Designing a nanobody against a VTC domain-containing protein

The target is a VTC domain-containing protein from Gammaproteobacteria, possibly a single domain of it, and the binder is a nanobody.

Target sequence: MSIDAQLPPRLERYELKYVIPSCLVEPVSDYVLAYCGLDRHSEAAEDNFYRVNSLYFDSPNFLFLRNRMYGKDNRFNMRVRSYGWDALPPYFLEIKQKKANVVIKYRATLSEGEWPGILNDPAYQIREDETSLDSDNKSLFLRLATSYAAEPKILTQYRRRAFASVVDDYARVTMDMDMRCYYQEAYNLLPDPHRMVPYDDETIYDWGGDPGNSVILEIKCHPTQVPTWVLDLTHHFQLYRRSFSKYKTSLLSTLSRDSCPDIGERYSSLYT

Starting nanobody: EVQLVESGGGLVQAGGSLRLSCVASGIIYDDDPFAWYRQPPGNERDWVATIDGDSKVYADSVKGRFTVSRDNAKNTLYLQMNSLEPEDTATYYCWDPPGDIWGQGTLVTVSS

Backbone model:
Amino acid sequence: MSIDAQLPPRLERYELKYVIPSCLVEPVSDYVLAYCGLDRHSEAAEDNFYRVNSLYFDSPNFLFLRNRMYGKDNRFNMRVRSYGWDALPPYFLEIKQKKANVVIKYRATLSEGEWPGILNDPAYQIREDETSLDSDNKSLFLRLATSYAAEPKILTQYRRRAFASVVDDYARVTMDMDMRCYYQEAYNLLPDPHRMVPYDDETIYDWGGDPGNSVILEIKCHPTQVPTWVLDLTHHFQLYRRSFSKYKTSLLSTLSRDSCPDIGERYSSLYT
Amino acid sequence: EVQLVESGGGLVQAGGSLRLSCVASGIIYDDDPFAWYRQPPGNERDWVATIDGDSKVYADSVKGRFTVSRDNAKNTLYLQMNSLEPEDTATYYCWDPPGDIWGQGTLVTVSS
């Protein structure tokens, strides 16, 4: 039985992405609140935005980046996710696969003692007393990391406001802002506010004037159904649907800078 | 105000059991991670367990003795603690990692 046949439909979601200026964050939130509620994490957080960290992995020759740049079907990225400035456990291994416009996420929770050895110690073995989906997804992540020699490339951080639909059991809305990143090849999940560089400026879109930096509005819904209120939202705000990847955008922004010559040589290798 | 409220702590003899509860304000979704931490007297906080969907992960020191669960209809997380040892004496906290929401804690004392 394939892994796709084992997943419930709400784990496979159609993602609609839009880029909006930060001045639209509150007007869009007000509209969305007619159909959704804030999730608990957002409700609790300062200004209703919580902090998300992701350490992305790629092969030495940036295969996952290249597959994303060229729009290959059945592509994926690999990351370790944590929350907040302190990046306290738990940590999450995630594989995000895009296949035929559907996003499939494979997720495993790490115990405190597994990081980073599960990824950087060749002698590490997944413990035999794990019998959960976690064990299968850890094995998948480790097999992919080994097969592609995947290693850390970039730590990203953003602030997220999240909403869950109250009118159906599927739709989710997120707004991600204050997008910043730090290129590093260490197995280090701790964000450093002094090293991280924003990439939510004209790198994403030049709004002109003073409407603010870019925000990624994302709507996740059932793969075969876009709710009517979503269509109304996009018409009301005249939203531009965009293909967007935090990994691709952050990494290309970083690799194209003149401040790291050895990174520049790696960037040139993407085209050879 | 968004809150996590722990309860169920108390004094128990070694080898005994306790069930801790954590009531969350607002809706708990299947993909919401929650963690239990504990702080022994005079020591730093230690991670105990995490629940995330069907995933349940435990620190080595508690594996096989503690079980984490949740009841989304009641917005409640549970930590079932069995075969308690004096080393389990601590203030136990539940934590919402994405929201960085900590409860106020509930004290568990295990006497020999």
């Amino acid at each position: 039985m394939s892994i796709d046949a084992q997943l419930p439909p709400r784990l496979e979601r159609y993602e609609l992405k839009y880029v909006i200026p930060s001045c639209l964050v509150e007007p869009v939130s007000d509209y969305v609140l007619a159909y959704c509620g804030l999730d608990r994490h957002s409700e609790a957080a300062e200004d209703n935005f919580y902090r998300v960290n992701s350490l992305y992995f790629d092969s030495p020759n940036f295969l996952f980046l290249r597959n994303r740049m060229y729009g290959k079907d059945n592509r994926f990225n690999m990351r370790v996710r944590s929350y907040g400035w302190d990046a306290l456990p738990p940590y999450f291994l995630e594989i995000k696969q895009k296949k035929a416009n559907v996003v499939i996420k494979y997720r495993a929770t790490l115990s405190e003692g597994e990081w980073p050895g599960i990824l950087n110690d060749p002698a590490y073995q997944i413990r035999e007393d794990e019998t959960s989906l976690d064990s299968d997804n850890k094995s998948l992540f480790l097999r992919l990391a080994t097969s592609y020699a995947a290693e850390p490339k970039i730590l990203t951080q953003y602030r997220r406001r999240a909403f869950a639909s109250v009118v159906d059991d599927y739709a989710r809305v997120t707004m991600d802002m204050d997008m910043r990143c730090y290129y590093q090849e260490a197995y280090n999940l701790l964000p450093d506010p002094h090293r991280m560089v924003p990439y939510d400026d004209e790198t994403i879109y030049d709004w002109g004037g003073d409407p603010g930096n870019s925000v990624i509005l994302e709507i996740k819904c059932h793969p075969t159904q876009v709710p009517t209120w979503v269509l109304d939202l996009t018409h009301h705000f005249q939203l531009y649907r965009r293909s967007f990847s935090k990994y691709k955008t952050s990494l290309l922004s970083t690799l194209s800078r003149d401040s790291c010559p050895d990174i520049g040589e790696r960037y040139s290798s993407l085209y050879t | 105000e968004v809150q996590l409220v722990e309860s169920g702590g108390g004094l128990v003899q070694a080898g005994g059991s306790l069930r801790l509860s954590c009531v969350a304000s607002g809706i708990i979704y299947d993909d919401d991670p929650f963690a239990w931490y504990r702080q022994p007297p005079g020591n730093e906080r230690d991670w105990v367990a995490t629940i995330d969907g069907d995933s349940k992960v435990y620190a080595d020191s508690v594996k096989g003795r503690f079980t984490v669960s949740r009841d989304n209809a009641k917005n409640t997380l549970y930590l079932q603690m069995n075969s308690l040892e004096p080393e389990d004496t601590a203030t136990y906290y539940c934590w919402d990692p994405p929201g960085d929401i900590w409860g106020q804690g509930t004290l568990v004392t295990v006497s020999s």

The target's site includes a helix bearing Arg40 and His41, a loop running from Leu88 to Pro90, and strands carrying Tyr50, Tyr83, Phe92, Lys105, Arg107, Thr109 and Arg172. The nanobody meets it with its framework and its three variable loops, CDR1, CDR2 and CDR3. Numbering is sequential along each chain and follows no antibody scheme, and every substitution is in the binder. All structures and outcomes are computed, without experimental confirmation.

Problem 1. Rate Y29R + D31Y for predicted binding: helps, hurts, or neutral?

Solution. Helps. In CDR1, Tyr29 lay against target Ala164, whereas Arg29 sits near the like-charged target Arg172. Tyr31 packs on that arginine, replacing a salt bridge from Asp31. Charge alone would argue against this trade, so new contacts elsewhere may contribute: binder Ser25 hydrogen-bonds to target Arg40, and binder Trp47 meets target Pro89. Both substitutions carry forward.

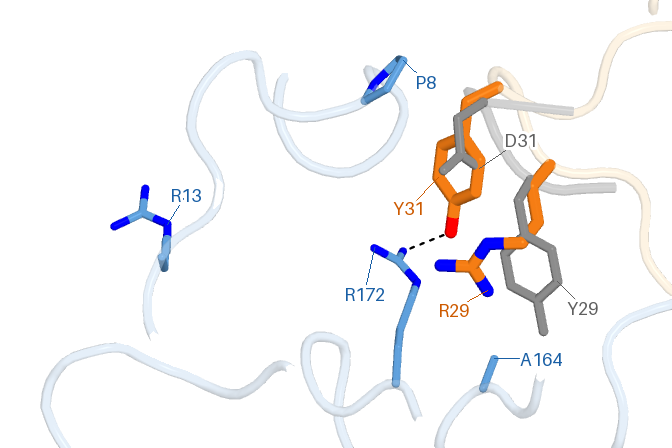
Y29R + D31Y near target Ala164 and Arg172, with old side chains gray, new ones orange and target residues blue. In every panel, a dashed line is a polar contact in that particular model; some don't hold up in repeat predictions, and the text doesn't count them.

Problem 2. Determine whether predicted binding rises after A35L + D96Q.

Solution. No, it falls sharply, and the complex cannot be modelled reliably. Asp96 in CDR3 formed a salt bridge with target Arg40 and a hydrogen bond with His41, and neutral glutamine cannot supply that charge. Leucine may also crowd the spot where CDR1's Ala35 grazed target Pro90. Neither is kept.

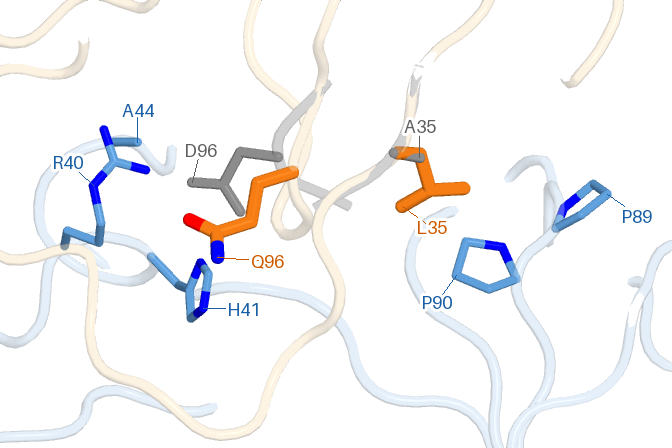
A35L + D96Q, laid onto the earlier pose, near target Arg40, His41 and Pro90.

Problem 3. Describe the change in predicted affinity resulting from D52A + D54E + W95F + D100N.

Solution. Predicted affinity rises. In CDR2, Ala52 stays against target Phe92 but gives up aspartate's bonds to Arg107 and Thr109. Binder Tyr31 now engages target Lys105 and Arg107, perhaps compensating. In CDR3, Phe95 packs on target Leu88 as tryptophan did, while Glu54 and Asn100 make no lasting contact. No single substitution can be credited, and all four carry forward.

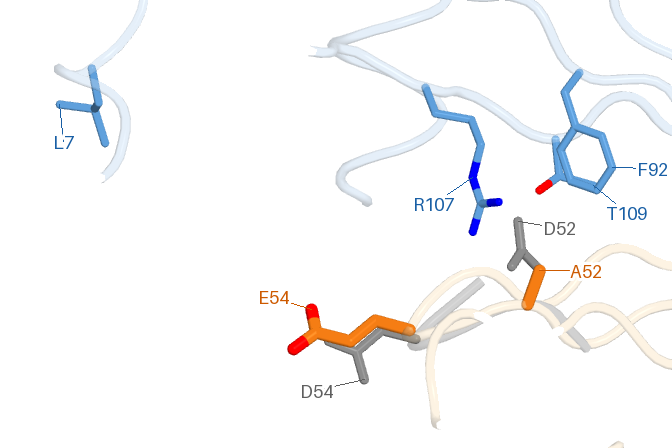
D52A + D54E near target Phe92, Arg107 and Thr109.

Problem 4. Predicted to be weaker or stronger: the binder with P33L + P97E?

Solution. Much weaker. Pro33 in CDR1 rested on target Phe92, and Pro97 in CDR3 on target Pro90. Leu33 additionally reaches target His41, Tyr83 and Pro90, and Glu97 shifts to Leu88, but binder Tyr31 loses its hydrogen bonds. Proline restricts the backbone, so these replacements may disturb loop shapes that matter more than added contacts. Both are discarded.

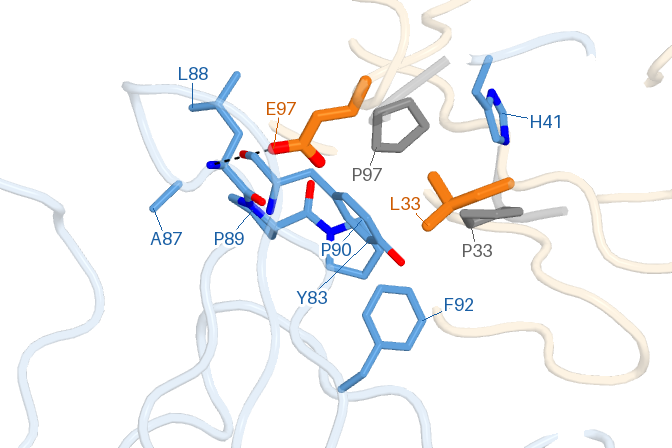
P33L + P97E near target Tyr83, Leu88, Pro90 and Phe92.

Problem 5. Is the T50V + G53Y variant predicted to bind more tightly than the best design so far?

Solution. No, less tightly. Val50 preserves threonine's packing on target Pro90 and Thr109, and Tyr53 only skims target Pro8 and Arg107. Binder Tyr31 loses its hydrogen bond to target Lys105. Replacing glycine may strain CDR2 for little return, though the contacts do not settle the cause. Neither is kept.

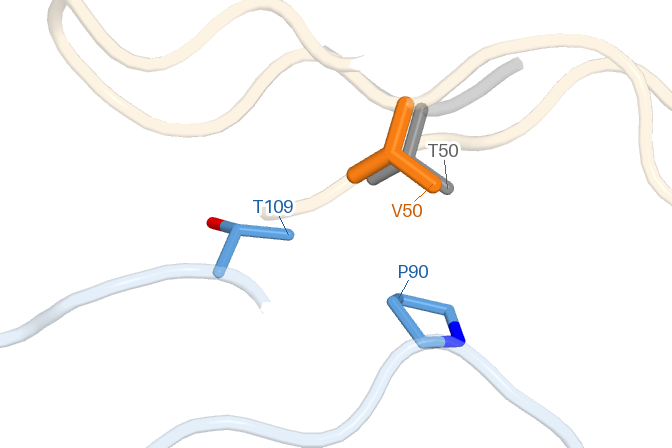
T50V beside target Pro90 and Thr109.

Problem 6. Rate F34L + Y58E for predicted binding: helps, hurts, or neutral?

Solution. Helps. Phe34 in CDR1 packed on target Arg40, and Tyr58 in CDR2 brushed target Ser111. Neither replacement keeps a stable contact, but binder Ile27 now packs on target Gly37 and forms a backbone-to-backbone hydrogen bond with Arg40, which binder Ile28 also touches. The smaller leucine may let CDR1 settle around that arginine. Both carry forward.

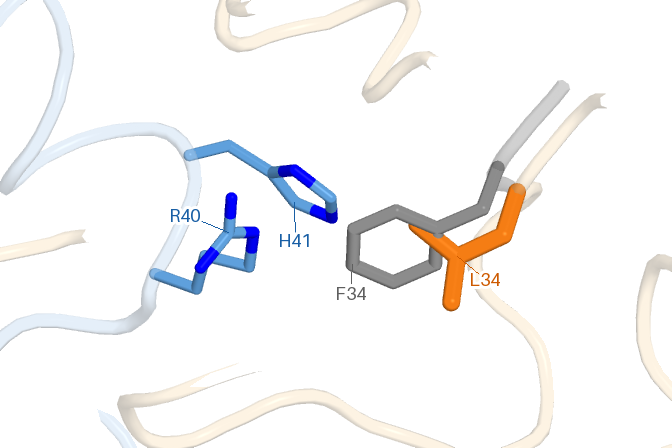
F34L near target Arg40 and His41.

Problem 7. Determine whether predicted binding rises after R29Q + A52L + F95I + P98M.

Solution. No, it falls steeply. Gln29 leaves target Arg172 and Ile95 leaves target Leu88, while Leu52 adds contact with target Arg107. In CDR3, Met98 touches target His41, Tyr50 and Tyr83 as proline did. Binder Leu4 and Ser25 lose their hold on target Arg40, suggesting a poorer fit beyond the substituted positions. All are discarded.

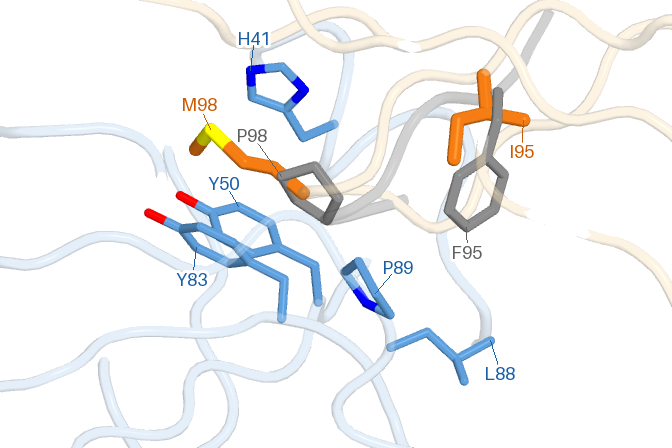
F95I + P98M near target His41, Tyr50, Tyr83 and Leu88.

Problem 8. Describe the change in predicted affinity resulting from G26I + Y31F + T50V + P98L.

Solution. Predicted affinity falls greatly. Phe31 lacks tyrosine's hydroxyl and loses target Lys105, Val50 loses target Thr109, and Leu98 retains proline's partners. In CDR1, Ile26 packs on target Arg40, which glycine only grazed, yet binder Leu4 and Ser25 detach from it. Bulk at position 26 may displace that stretch. None is kept.

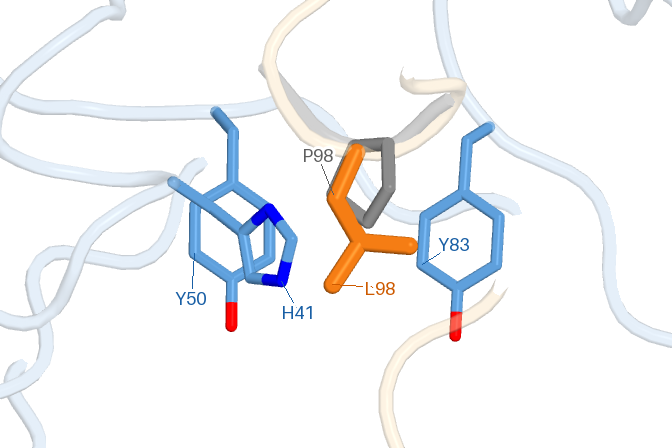
P98L against target His41, Tyr50 and Tyr83.

Problem 9. Predicted to be weaker or stronger: the binder with I28L + F95N + P97L + G99S?

Solution. Far weaker, with no dependable model of the complex. Binder Ile28, Phe95 and Pro97 packed on target Arg40, Leu88 and Pro90 respectively, and Gly99 lay close to target His41 and Ala44. Polar asparagine is a poor match for leucine, and replacing both proline and glycine probably reshapes CDR3. All are discarded.

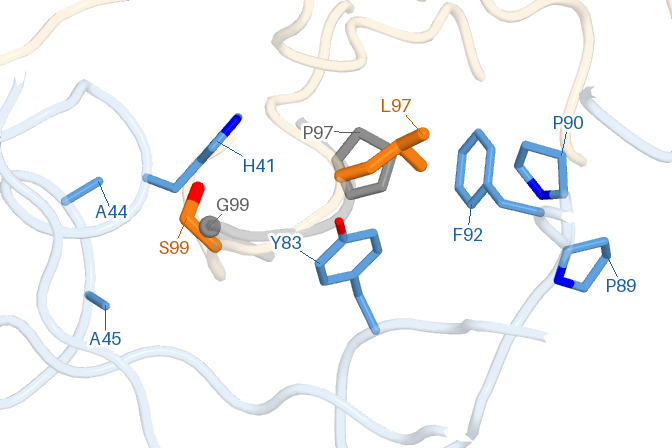
P97L + G99S near target His41, Ala44 and Pro90.

Problem 10. Is the P33N + A52Y + S55K + P98Q variant predicted to bind more tightly than the best design so far?

Solution. No, far less tightly, and its placement is uncertain. Polar amides replace prolines that lay against target rings, and tyrosine adds bulk beside target Phe92. Lysine replaces CDR2's Ser55, whose short side chain hydrogen-bonded to target Thr109 and Asp134. Any of these could spoil the fit, and none is kept.

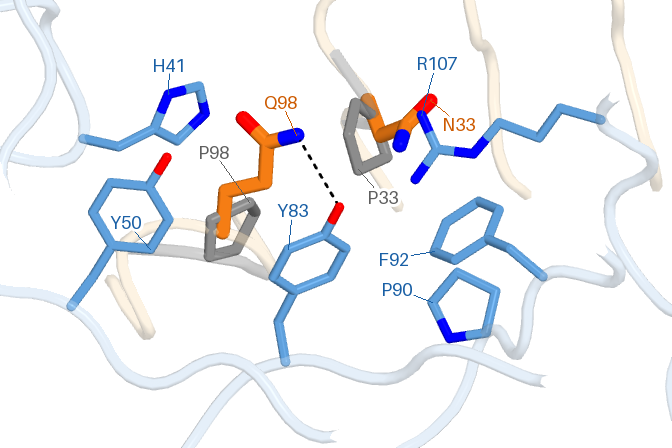
P33N + P98Q near target His41, Tyr50, Tyr83 and Phe92.

Problem 11. Rate R29W + E54F for predicted binding: helps, hurts, or neutral?

Solution. Hurts. Trp29 packs on target Arg172 without arginine's like charge, and binder Asp32 gains a salt bridge there. Phe54, like glutamate, only brushes target Leu133. These contacts do not explain the decline, although leaving large hydrophobic groups exposed could be costly. Both are discarded.

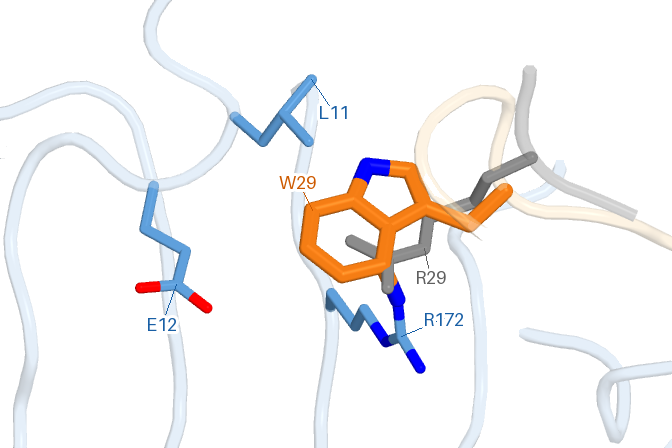
R29W near target Leu11, Glu12 and Arg172.

Problem 12. Determine whether predicted binding rises after R29Y + Y31D.

Solution. No, it stays about flat. Tyr29 packs on target Arg172 and hydrogen-bonds to the Phe163 backbone. Asp31 loses target Lys105 but keeps the backbone bond to Arg107. This reverses the first trial without evident cost, so that pair's advantage seems to depend on the surrounding sequence. Arg29 and Tyr31 remain.

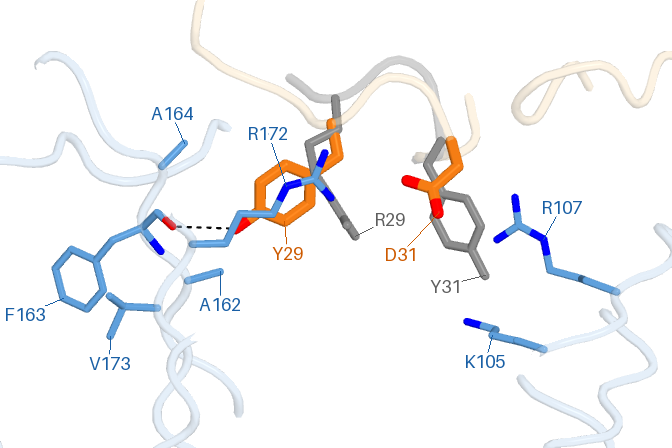
R29Y + Y31D near target Lys105, Arg107, Phe163 and Arg172.

Problem 13. Describe the change in predicted affinity resulting from R29D + D96E.

Solution. Predicted affinity falls. Asp29 turns a like-charge pairing with target Arg172 into a salt bridge, and Glu96 keeps aspartate's bonds to target Arg40 and His41. However, binder Tyr31 no longer packs on target Arg107. The longer glutamate may shift the fit, but the cause is unclear. Neither is kept.

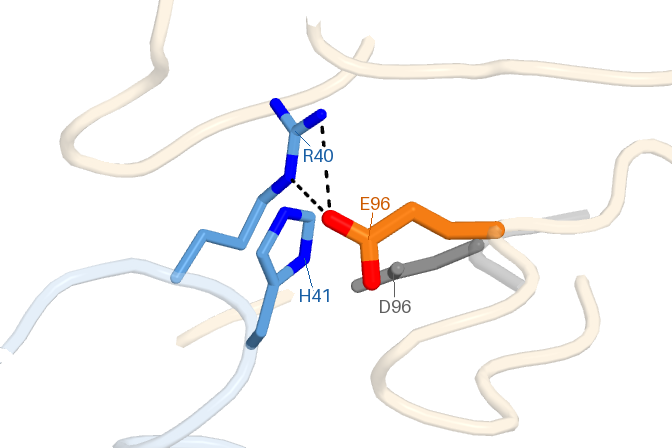
D96E beside target Arg40 and His41.

Problem 14. Predicted to be weaker or stronger: the binder with I27N + P97I?

Solution. Much weaker, and no trustworthy binding position emerges. Binder Ile27 packed on target Gly37 while its backbone bonded to Arg40, and polar asparagine may fail to anchor it there. Isoleucine at 97 stays hydrophobic but lacks the rigid ring that rested on target Pro90. Both are discarded.

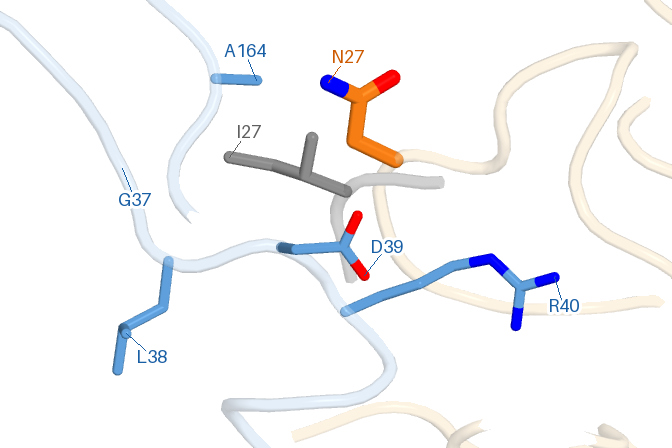
I27N near target Gly37, Leu38, Asp39 and Arg40.

Problem 15. Is the E54L + V57Y variant predicted to bind more tightly than the best design so far?

Solution. No, far less tightly, with no reliable placement. In CDR2, Val57 packed on target Thr109 and Ser111, where tyrosine may be too large. Glu54 hardly touched target Leu133, but a hydrophobic replacement there also accompanied the decline in trial 11, so it could share responsibility. Neither is kept.

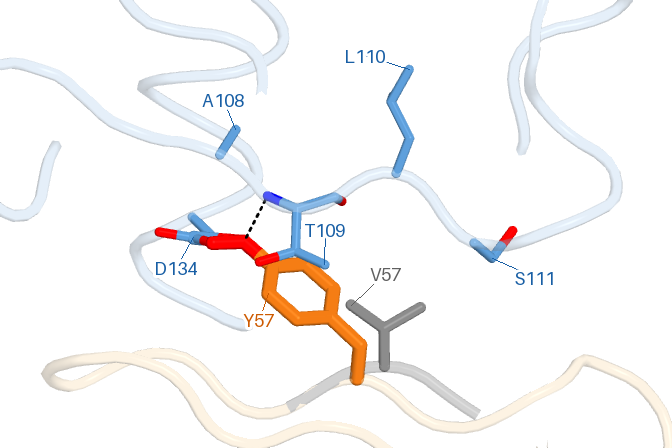
V57Y near target Thr109, Leu110 and Ser111.

Problem 16. Rate G26R + A52Y + K56H + P98V for predicted binding: helps, hurts, or neutral?

Solution. Hurts. Arg26 gains a salt bridge with target Glu43, and Tyr52 a hydrogen bond with target Arg107. His56 remains peripheral, and Val98 keeps proline's partners. As in trial 8, however, binder Leu4 and Ser25 lose target Arg40, and binder Ile27 loses Gly37, which may outweigh the new bonds. All are discarded.

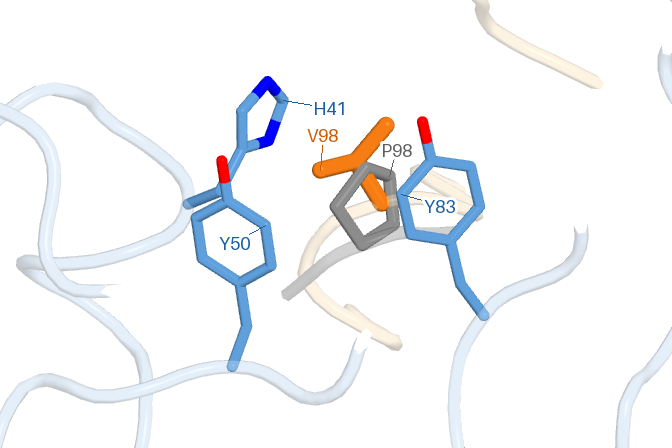
P98V against target His41, Tyr50 and Tyr83.

Problem 17. Determine whether predicted binding rises after R29F + Y31D + E54D + N100D.

Solution. No, it falls. Phe29 packs on target Asp39, Ala164 and Arg172, while Asp31 trades target Lys105 for a salt bridge with Arg172. Asp54 and Asp100 contribute little contact, and binder Leu4 leaves target Arg40. Since Y31D was tolerated in trial 12, the cause may lie among the other substitutions. None is kept.

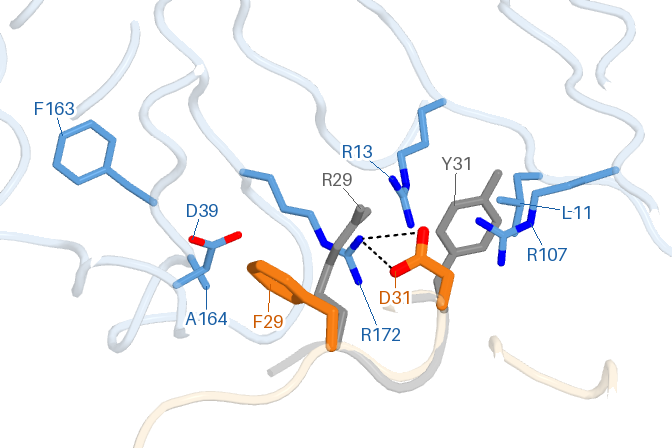
R29F + Y31D near target Asp39, Arg107, Ala164 and Arg172.

The overall best is the design from trial 6, carrying Y29R + D31Y + F34L + D52A + D54E + Y58E + W95F + D100N. It is predicted to bind far better than the starting nanobody, with a confidently modelled interface.

Final nanobody: EVQLVESGGGLVQAGGSLRLSCVASGIIRDYDPLAWYRQPPGNERDWVATIAGESKVEADSVKGRFTVSRDNAKNTLYLQMNSLEPEDTATYYCFDPPGNIWGQGTLVTVSS

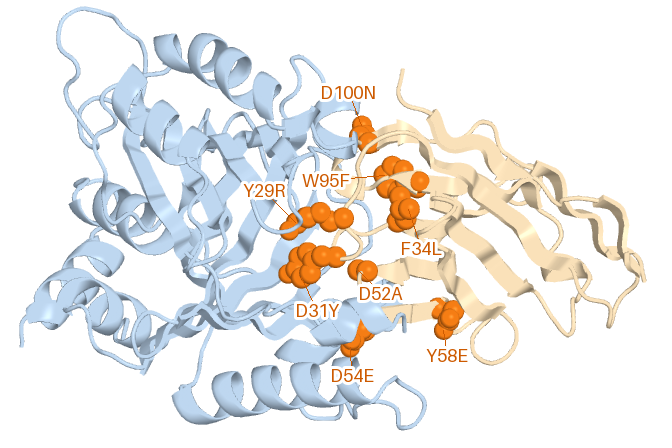
The final complex, with the target pale blue, the binder pale orange and side chains that differ from the start as orange spheres.

Because substitutions came in groups, lessons about single positions are inferences. Around target Arg40 and His41, the predictions favor a short acid at binder position 96, glycine at 26 and hydrophobic Ile27 and Ile28, with leucine at 34 apparently leaving room. They favor prolines at binder positions 33, 97 and 98 against target Phe92, Pro90 and the His41, Tyr50 and Tyr83 cluster, plus an aromatic ring at 95 against target Leu88. Along the target strand bearing Arg107 and Thr109, they favor compact binder residues: Thr50, Ala52, Ser55 and Val57. Binder positions 29 and 31 accept either arginine with tyrosine or tyrosine with aspartate.

The predictions argue against replacing those prolines, adding bulk to CDR2, making position 54 hydrophobic, or pursuing new salt bridges at the expense of the contacts around target Arg40.